# Designing a minibinder for a Lachnospiraceae helix-turn-helix protein

Target, a helix-turn-helix protein from Lachnospiraceae, possibly just one domain: MEESGGTTEKIGERIYKQRKRKRLTQQELADKMYIPKSTISAYENNKVDIKGSVITELSRHLETTPNYLLGYETSNNSFVNEALELLQSIKDEKVQEILIVQIKTITNKLEDTEERRRLHG

Starting binder: SLSLEEQLDIIAANLRTDIARYERWVDEGDPAADALEDRAMALFRRLSSIVNELEETDPAAAAEYSRAGDELERRVFELMERRDRLAAQ

Co-folded model of the target and the binder:
Amino acid sequence: MEESGGTTEKIGERIYKQRKRKRLTQQELADKMYIPKSTISAYENNKVDIKGSVITELSRHLETTPNYLLGYETSNNSFVNEALELLQSIKDEKVQEILIVQIKTITNKLEDTEERRRLHG
Amino acid sequence: SLSLEEQLDIIAANLRTDIARYERWVDEGDPAADALEDRAMALFRRLSSIVNELEETDPAAAAEYSRAGDELERRVFELMERRDRLAAQ
């Protein structure tokens, strides 16, 4: 039980964590999905297998991804998330273009450096 | 042995105690609130499982416990929102 981290969590735990994040009671989630509350309870307690179509609907209502619920996405990349928030706040199209050019320049230089290191190493 | 209703009464009493303790720790900013939050959620899942079982033999009683569980869970969510506000200060 204490050893249940993100990598060993079952889908029921992931569902309840996302429902809790959305501050939805079991009844409220059941209402949104047009299914009985007892069905949500069975899902969260790992009592039944969940069809893929239901996993998709759960993901939509819980504003998460099927990959997260299934355990394929166990952590967010904090660098990427921060970068996305910053980029979304920048509305000036000219500035956006400059940033893209700069990012491409940096990535090309990193690739060139790794290529030279590999050839000389 | 304990009936399903007796089990539900015990779990609900434990939840009310944990929720009261959780409220104090949220107001005090005590990080131990995380453990109480997790325990309360585990008790809600157990309560909902027993309610499902009771529904097979006494649907009216199960409905009452189901509503009580929703009320308690909503209270925890209100406290979690308070905790978020305090952390943002």

All structures and binding outcomes here are computed predictions, not measurements.

## Candidate 1: asparagine in place of Glu73

Glu73, on the binder's third helix, forms a salt bridge with the target's Arg19 and rests against its Thr25. What does a shorter, neutral side chain do here?

Prediction: The candidate scores far below its parent, the starting design, and the mutation is dropped. No reliable pose emerges. Asparagine probably lacks the charge and reach to hold Arg19.

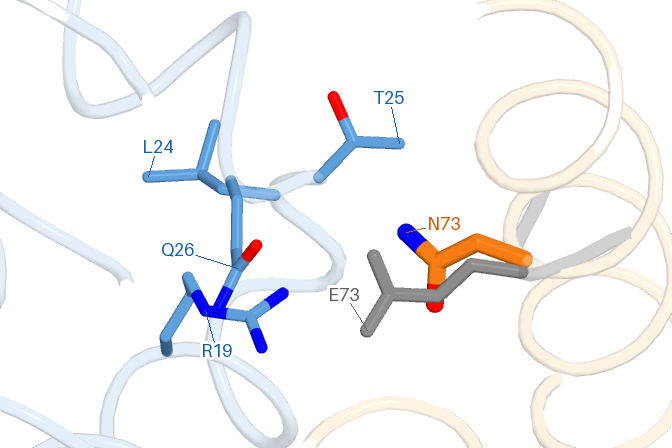
Asparagine in place of Glu73, overlaid on the parent's pose near Arg19 and Thr25, with the old side chain gray, the new one orange and target residues blue. Dashes in these pictures mark polar contacts in a single prediction; the description keeps to bonds found in a majority of the models.

## Candidate 2: proline in place of Phe77, asparagine in place of Glu81

On the third helix, Phe77 lies against the target's Lys20, Arg23, Leu24 and Thr25, while Glu81 only grazes Arg23. How do proline and asparagine compare?

Prediction: A large loss, so the parent stays. Asn81 hydrogen-bonds to the target's Arg23, but Pro77 touches only that arginine, and the binder's Met80 leaves the target's Lys20. Proline offers less surface and can distort a helix, making it the likelier cause.

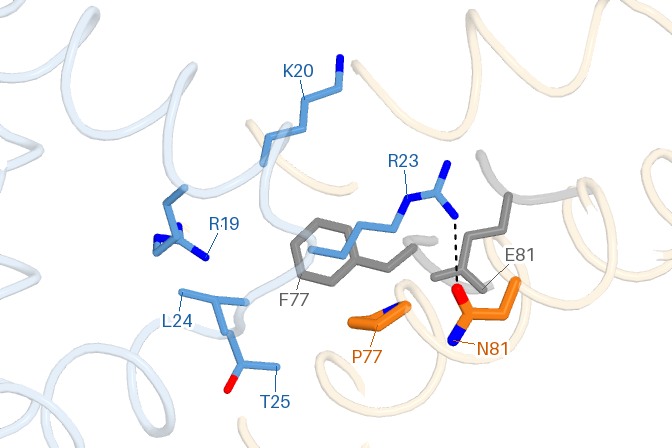
Proline in place of Phe77 and asparagine in place of Glu81, near the target's Lys20, Arg23, Leu24 and Thr25.

## Candidate 3: leucine in place of Arg45, arginine in place of Glu73

Arg45, on the second helix, pairs with the target's Glu13, lies against Tyr16 and hydrogen-bonds with Glu44 and Asn45. Glu73 pairs with the target's Arg19. What follows when one charge is removed and the other reversed?

Prediction: The candidate is predicted to bind far worse, has no dependable pose and is set aside. Leucine cannot form a salt bridge, and Arg73 would face another positive charge. Either could explain the loss.

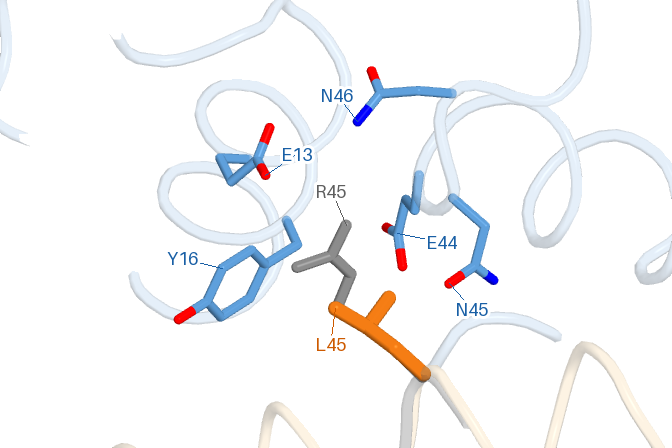
Leucine in place of Arg45, overlaid on the parent's pose near the target's Glu13, Tyr16, Glu44 and Asn45.

## Candidate 4: isoleucine in place of Met41, glutamine in place of Glu73 and Met80

Met41, on the second helix, touches the target's Tyr16 and Lys20. Met80, on the third, touches its Lys20 and Arg23, and Glu73 pairs with its Arg19. How does this trio fare?

Prediction: It scores far below the parent, which is retained. The model cannot place it confidently. Glutamine keeps glutamate's length without its charge, which fits a need for acid at 73, though both methionines change too.

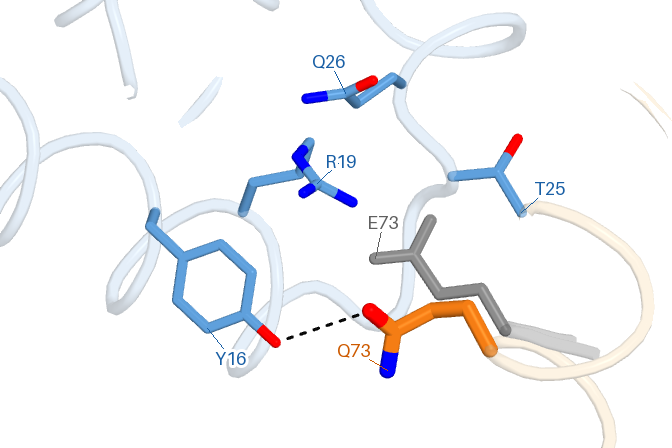
Glutamine in place of Glu73, near the target's Tyr16, Arg19 and Thr25.

## Candidate 5: glutamate in place of Asp70, arginine in place of Glu73

These third-helix acids form salt bridges, Asp70 with the target's Lys37 and Glu73 with its Arg19. What comes of lengthening one and making the other basic?

Prediction: A large loss with no trustworthy pose, and neither mutation is kept. Repulsion between Arg73 and the target's Arg19 is plausible, but the longer acid at 70 may contribute.

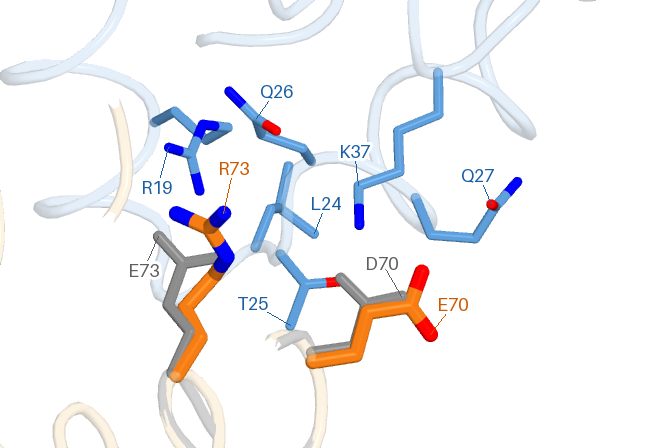
Glutamate in place of Asp70 and arginine in place of Glu73, overlaid on the parent's pose near the target's Arg19, Thr25 and Lys37.

## Candidate 6: lysine in place of Glu37

Glu37, on the second helix, makes a salt bridge with the target's Lys20. What is the effect of reversing its charge?

Prediction: The candidate is predicted to bind worse, so glutamate stays. The new lysine sits close to the target's Lys20, which also loses contact with the binder's Met80. Attraction has likely become repulsion.

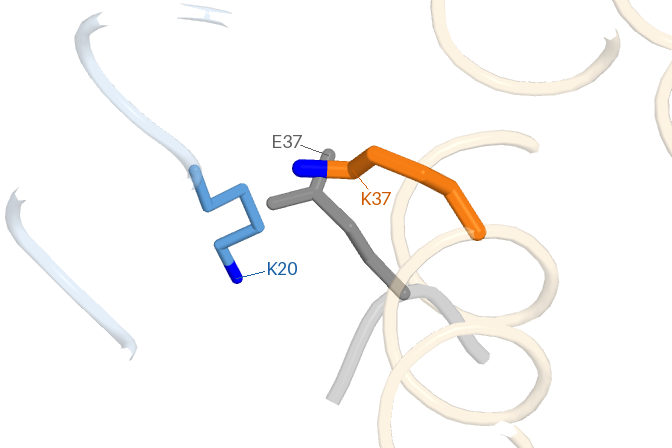
Lysine in place of Glu37, beside the target's Lys20.

## Candidate 7: lysine in place of Glu73 and Arg74

These neighbors both touch the target's Thr25, with Glu73 pairing with its Arg19 and Arg74 with its Glu28. How do two lysines perform?

Prediction: They score far below the parent and are discarded, with no convincing pose. Position 74 remains positive, so the charge reversal at 73 is the stronger suspect.

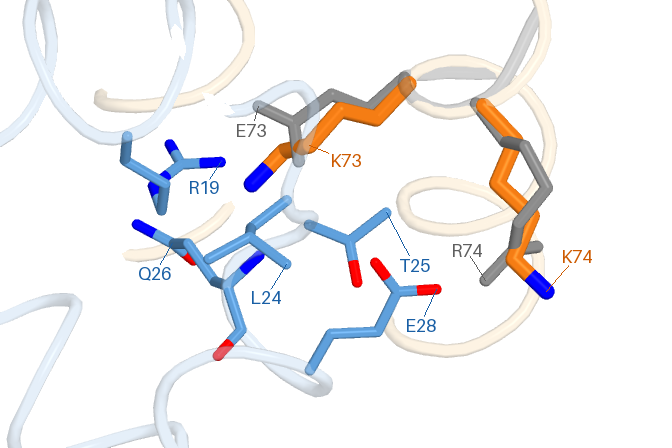
Lysine in place of Glu73 and Arg74, overlaid on the parent's pose near the target's Arg19, Thr25 and Glu28.

## Candidate 8: glutamine in place of Arg74, tyrosine in place of Phe77, methionine in place of Glu81

Arg74 pairs with the target's Glu28, Phe77 covers its Lys20 and Arg23 through Thr25, and Glu81 brushes its Arg23. What happens when two charges go and the ring gains a hydroxyl?

Prediction: A loss, leaving the parent unchanged. Tyr77 keeps the ring's contacts and adds hydrogen bonds to the target's Arg19 and Leu24 backbone, but Gln74 and Met81 make no lasting contact. Losing the Glu28 salt bridge may outweigh the new bonds.

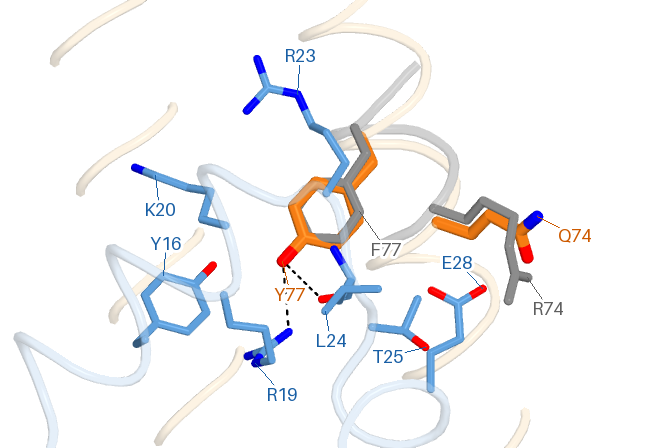
Glutamine in place of Arg74 and tyrosine in place of Phe77, near the target's Arg19, Leu24 and Glu28.

## Candidate 9: valine in place of Asn52, aspartate in place of Arg67

Asn52, on the second helix, touches the target's Ser38 and hydrogen-bonds to its backbone. Arg67, on the third, has no stable partner on the target. How do a small nonpolar residue and an acid fare?

Prediction: The candidate scores above the parent and takes over that role. Val52 nestles against the target's Ser41, Asn45 and Lys47, and Asp67 pairs with its Lys37. Either may supply the gain, which comes even though the binder's Asp38 loses a salt bridge to Lys20 and its Ser48 loses hydrogen bonds to Ser41.

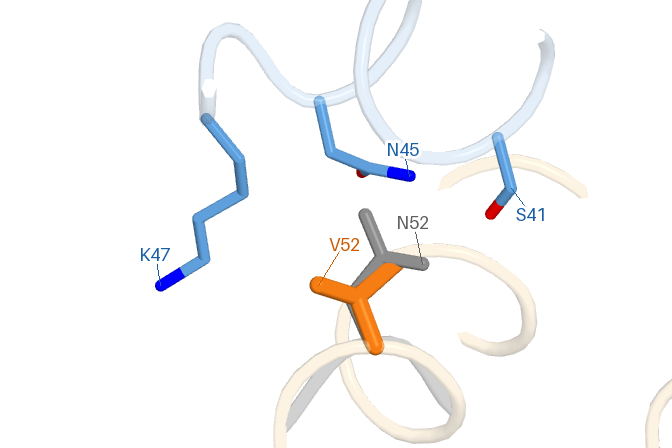
Valine in place of Asn52, with the old binder overlaid on the new pose near the target's Ser41, Asn45 and Lys47.

## Candidate 10: serine in place of Asp70

Asp70 lies against the target's Lys37 and forms a salt bridge with it. What does a small hydroxyl side chain do instead?

Prediction: Serine is predicted to bind worse and is not kept. It hydrogen-bonds to the target's Lys37, but that lysine loses its salt bridges to both positions 70 and 67. It seems to prefer a charged partner.

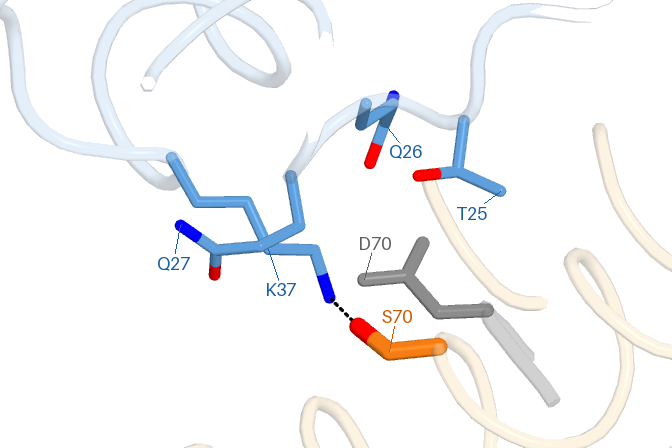
Serine in place of Asp70, near the target's Thr25, Gln27 and Lys37.

## Candidate 11: lysine in place of Arg45, glutamine in place of Phe77

Arg45 engages the target's Glu13, Tyr16 and Glu44 backbone, while Phe77 covers the patch from its Lys20 to Thr25. How do a different base and an amide compare?

Prediction: A large loss without a reliable pose, so the parent stands. Lysine lacks arginine's flat, hydrogen-bonding tip and glutamine lacks a ring, but this pair cannot separate the two effects.

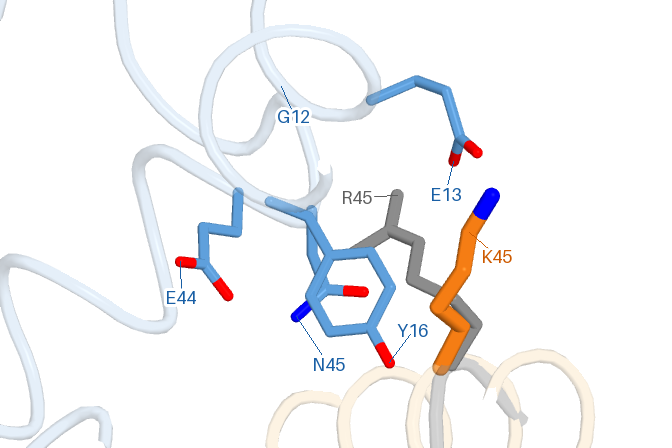
Lysine in place of Arg45, overlaid on the parent's pose near the target's Glu13, Tyr16 and Glu44.

## Candidate 12: glutamine in place of Phe77

Phe77 contacts the target's Lys20, Arg23, Leu24 and Thr25. What does glutamine do here on its own?

Prediction: It scores far below the parent and is dropped, again with no dependable pose. This mutation alone suffices for a large loss, so candidate 11 says little about Lys45. The ring probably supplies broad nonpolar packing that an amide cannot.

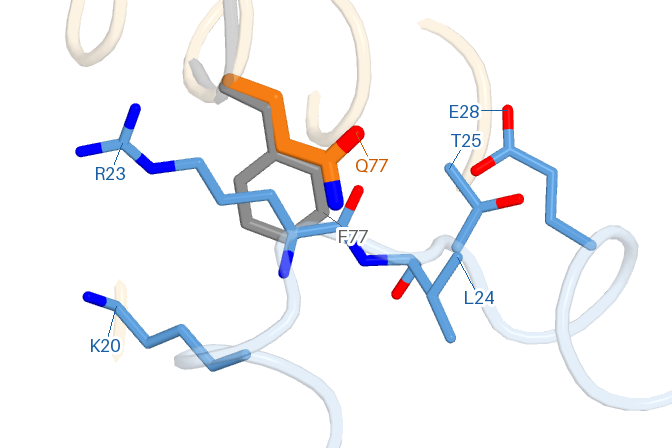
Glutamine in place of Phe77, overlaid on the parent's pose near the target's Lys20, Arg23, Leu24 and Thr25.

## Candidate 13: arginine in place of Phe77

The same ring rests on a target patch that includes Lys20 and Arg23, with Glu28 nearby. How does a long, positive side chain fare?

Prediction: The candidate is predicted to bind far worse, and Phe77 remains. Arg77 pairs with the target's Glu28, touches Arg23 and hydrogen-bonds to its backbone, but gives up Lys20, Leu24 and Thr25. New polar bonds apparently cannot repay the lost packing.

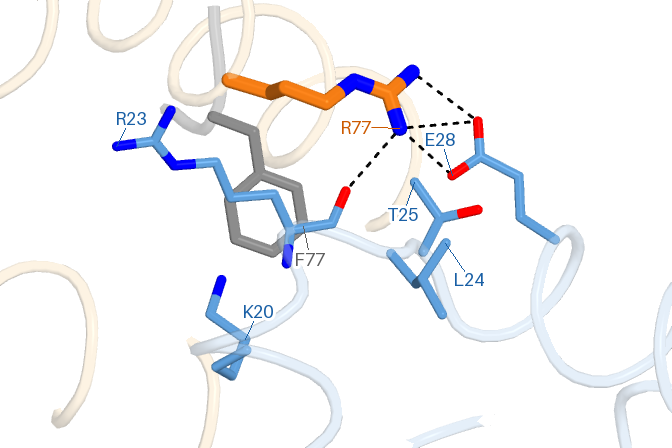
Arginine in place of Phe77, near the target's Lys20, Arg23 and Glu28.

## Candidate 14: valine in place of Glu37, phenylalanine in place of Met41, tyrosine in place of Glu55

Along the second helix, Glu37 pairs with the target's Lys20, Met41 touches its Tyr16 and Lys20, and Glu55 skims its Ser38. What results from making this helix more hydrophobic?

Prediction: A gain, and this becomes the parent. Phe41 lies against the target's Lys20, while Val37 and Tyr55 have no lasting contact. A ring may suit the lysine's hydrocarbon stem, but the contacts do not clearly explain the gain.

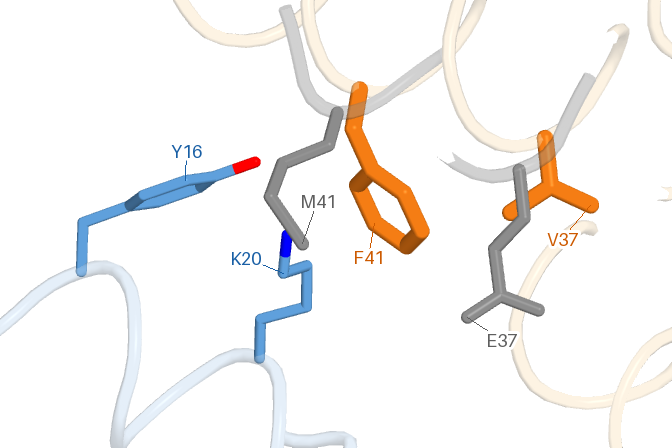
Valine in place of Glu37 and phenylalanine in place of Met41, near the target's Tyr16 and Lys20.

## Candidate 15: phenylalanine in place of Tyr55, glutamate in place of Asp70, tyrosine in place of Phe77

Tyr55 has no steady partner. Asp70 pairs with the target's Lys37, touches Thr25 and hydrogen-bonds to the Gln27 backbone, and Phe77 covers its usual patch. What do three conservative mutations do together?

Prediction: They score far below the parent, yield no credible pose and are abandoned. A longer acid may fit poorly at 70, or the hydroxyl may be unwelcome at 77. Both appear in earlier losses, but never alone.

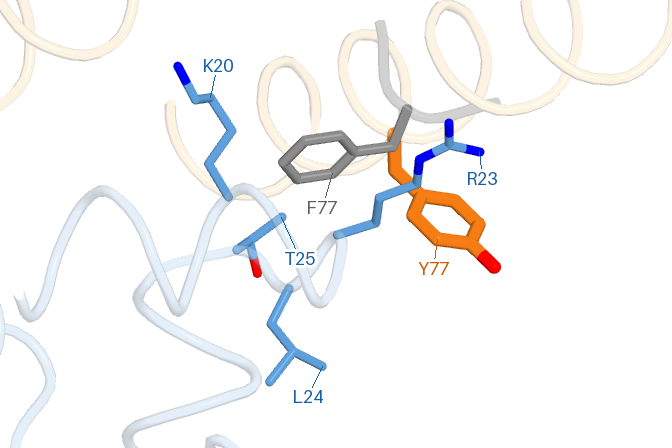
Tyrosine in place of Phe77, overlaid on the parent's pose near the target's Lys20, Arg23, Leu24 and Thr25.

## Candidate 16: glutamate in place of Val37

Val37, on the second helix, makes no regular contact with the target. What happens when the original glutamate returns?

Prediction: The candidate is predicted to bind better and becomes the parent. Glu37 has no steady contact either, though the binder's Arg83 no longer crowds the target's Arg23. Longer-range attraction to this basic surface may help. Candidate 14's gain therefore likely comes from Phe41, Tyr55 or both.

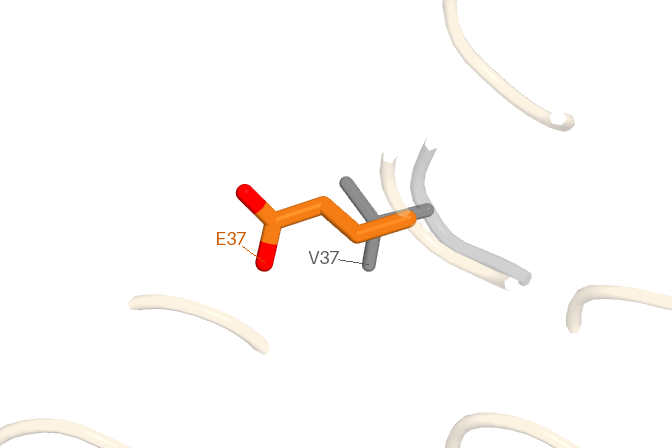
Glutamate in place of Val37, with no target residue close enough to draw.

## Candidate 17: threonine in place of Val52 and Asp70, glutamate in place of Met80

Val52 sits against the target's Ser41, Asn45 and Lys47, Asp70 pairs with its Lys37, and Met80 touches its Arg23. How do two hydroxyls and an acid compare?

Prediction: A large loss, so the parent is kept. Thr52 hydrogen-bonds to the target's Ser41 and Asn45, and Glu80 pairs with Arg23, but Thr70 trades the Lys37 salt bridge for a hydrogen bond. That echoes candidate 10, although the other mutations may share the blame.

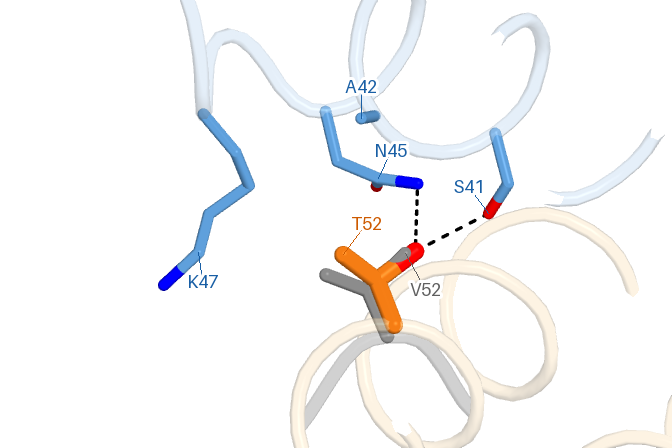
Threonine in place of Val52, near the target's Ser41, Asn45 and Lys47.

## The final design

Candidate 16 is the best overall and is predicted to bind far better than the start, with a confidently modelled interface. It carries phenylalanine in place of Met41, valine in place of Asn52, tyrosine in place of Glu55 and aspartate in place of Arg67.

Final sequence: SLSLEEQLDIIAANLRTDIARYERWVDEGDPAADALEDRAFALFRRLSSIVVELYETDPAAAAEYSDAGDELERRVFELMERRDRLAAQ

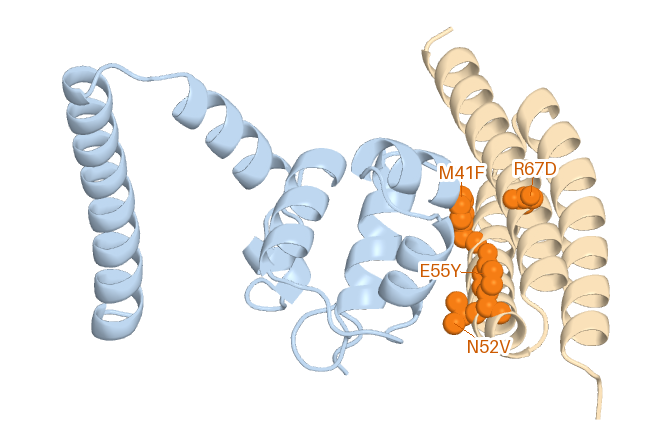
The whole final complex, with the target pale blue, the binder pale orange and side chains that differ from the start as orange spheres.

## What this target wants

On the binder's third helix, the predictions favor phenylalanine at 77, packed against the target's Lys20, Arg23, Leu24 and Thr25. They also favor glutamate at 73 for the target's Arg19 and aspartate at 70 for its Lys37. Asp67 adds to that pairing, while Arg74 meets the target's Glu28, and Met80 and Asp84 meet its Arg23, though none of these is tested alone.

On the second helix, the favored design keeps Arg45 for the target's Glu13 and Tyr16, and an acid at 37. It places Phe41 on the target's Lys20, Val52 by its Ser41, Asn45 and Lys47, and Tyr55 on its Ser38; these three arrive alongside other mutations, so their individual value is uncertain.

The predictions argue against positive charge at 37 or 73, neutral replacements for the acids at 70 and 73, and giving up the ring at 77, even in exchange for new hydrogen bonds or salt bridges.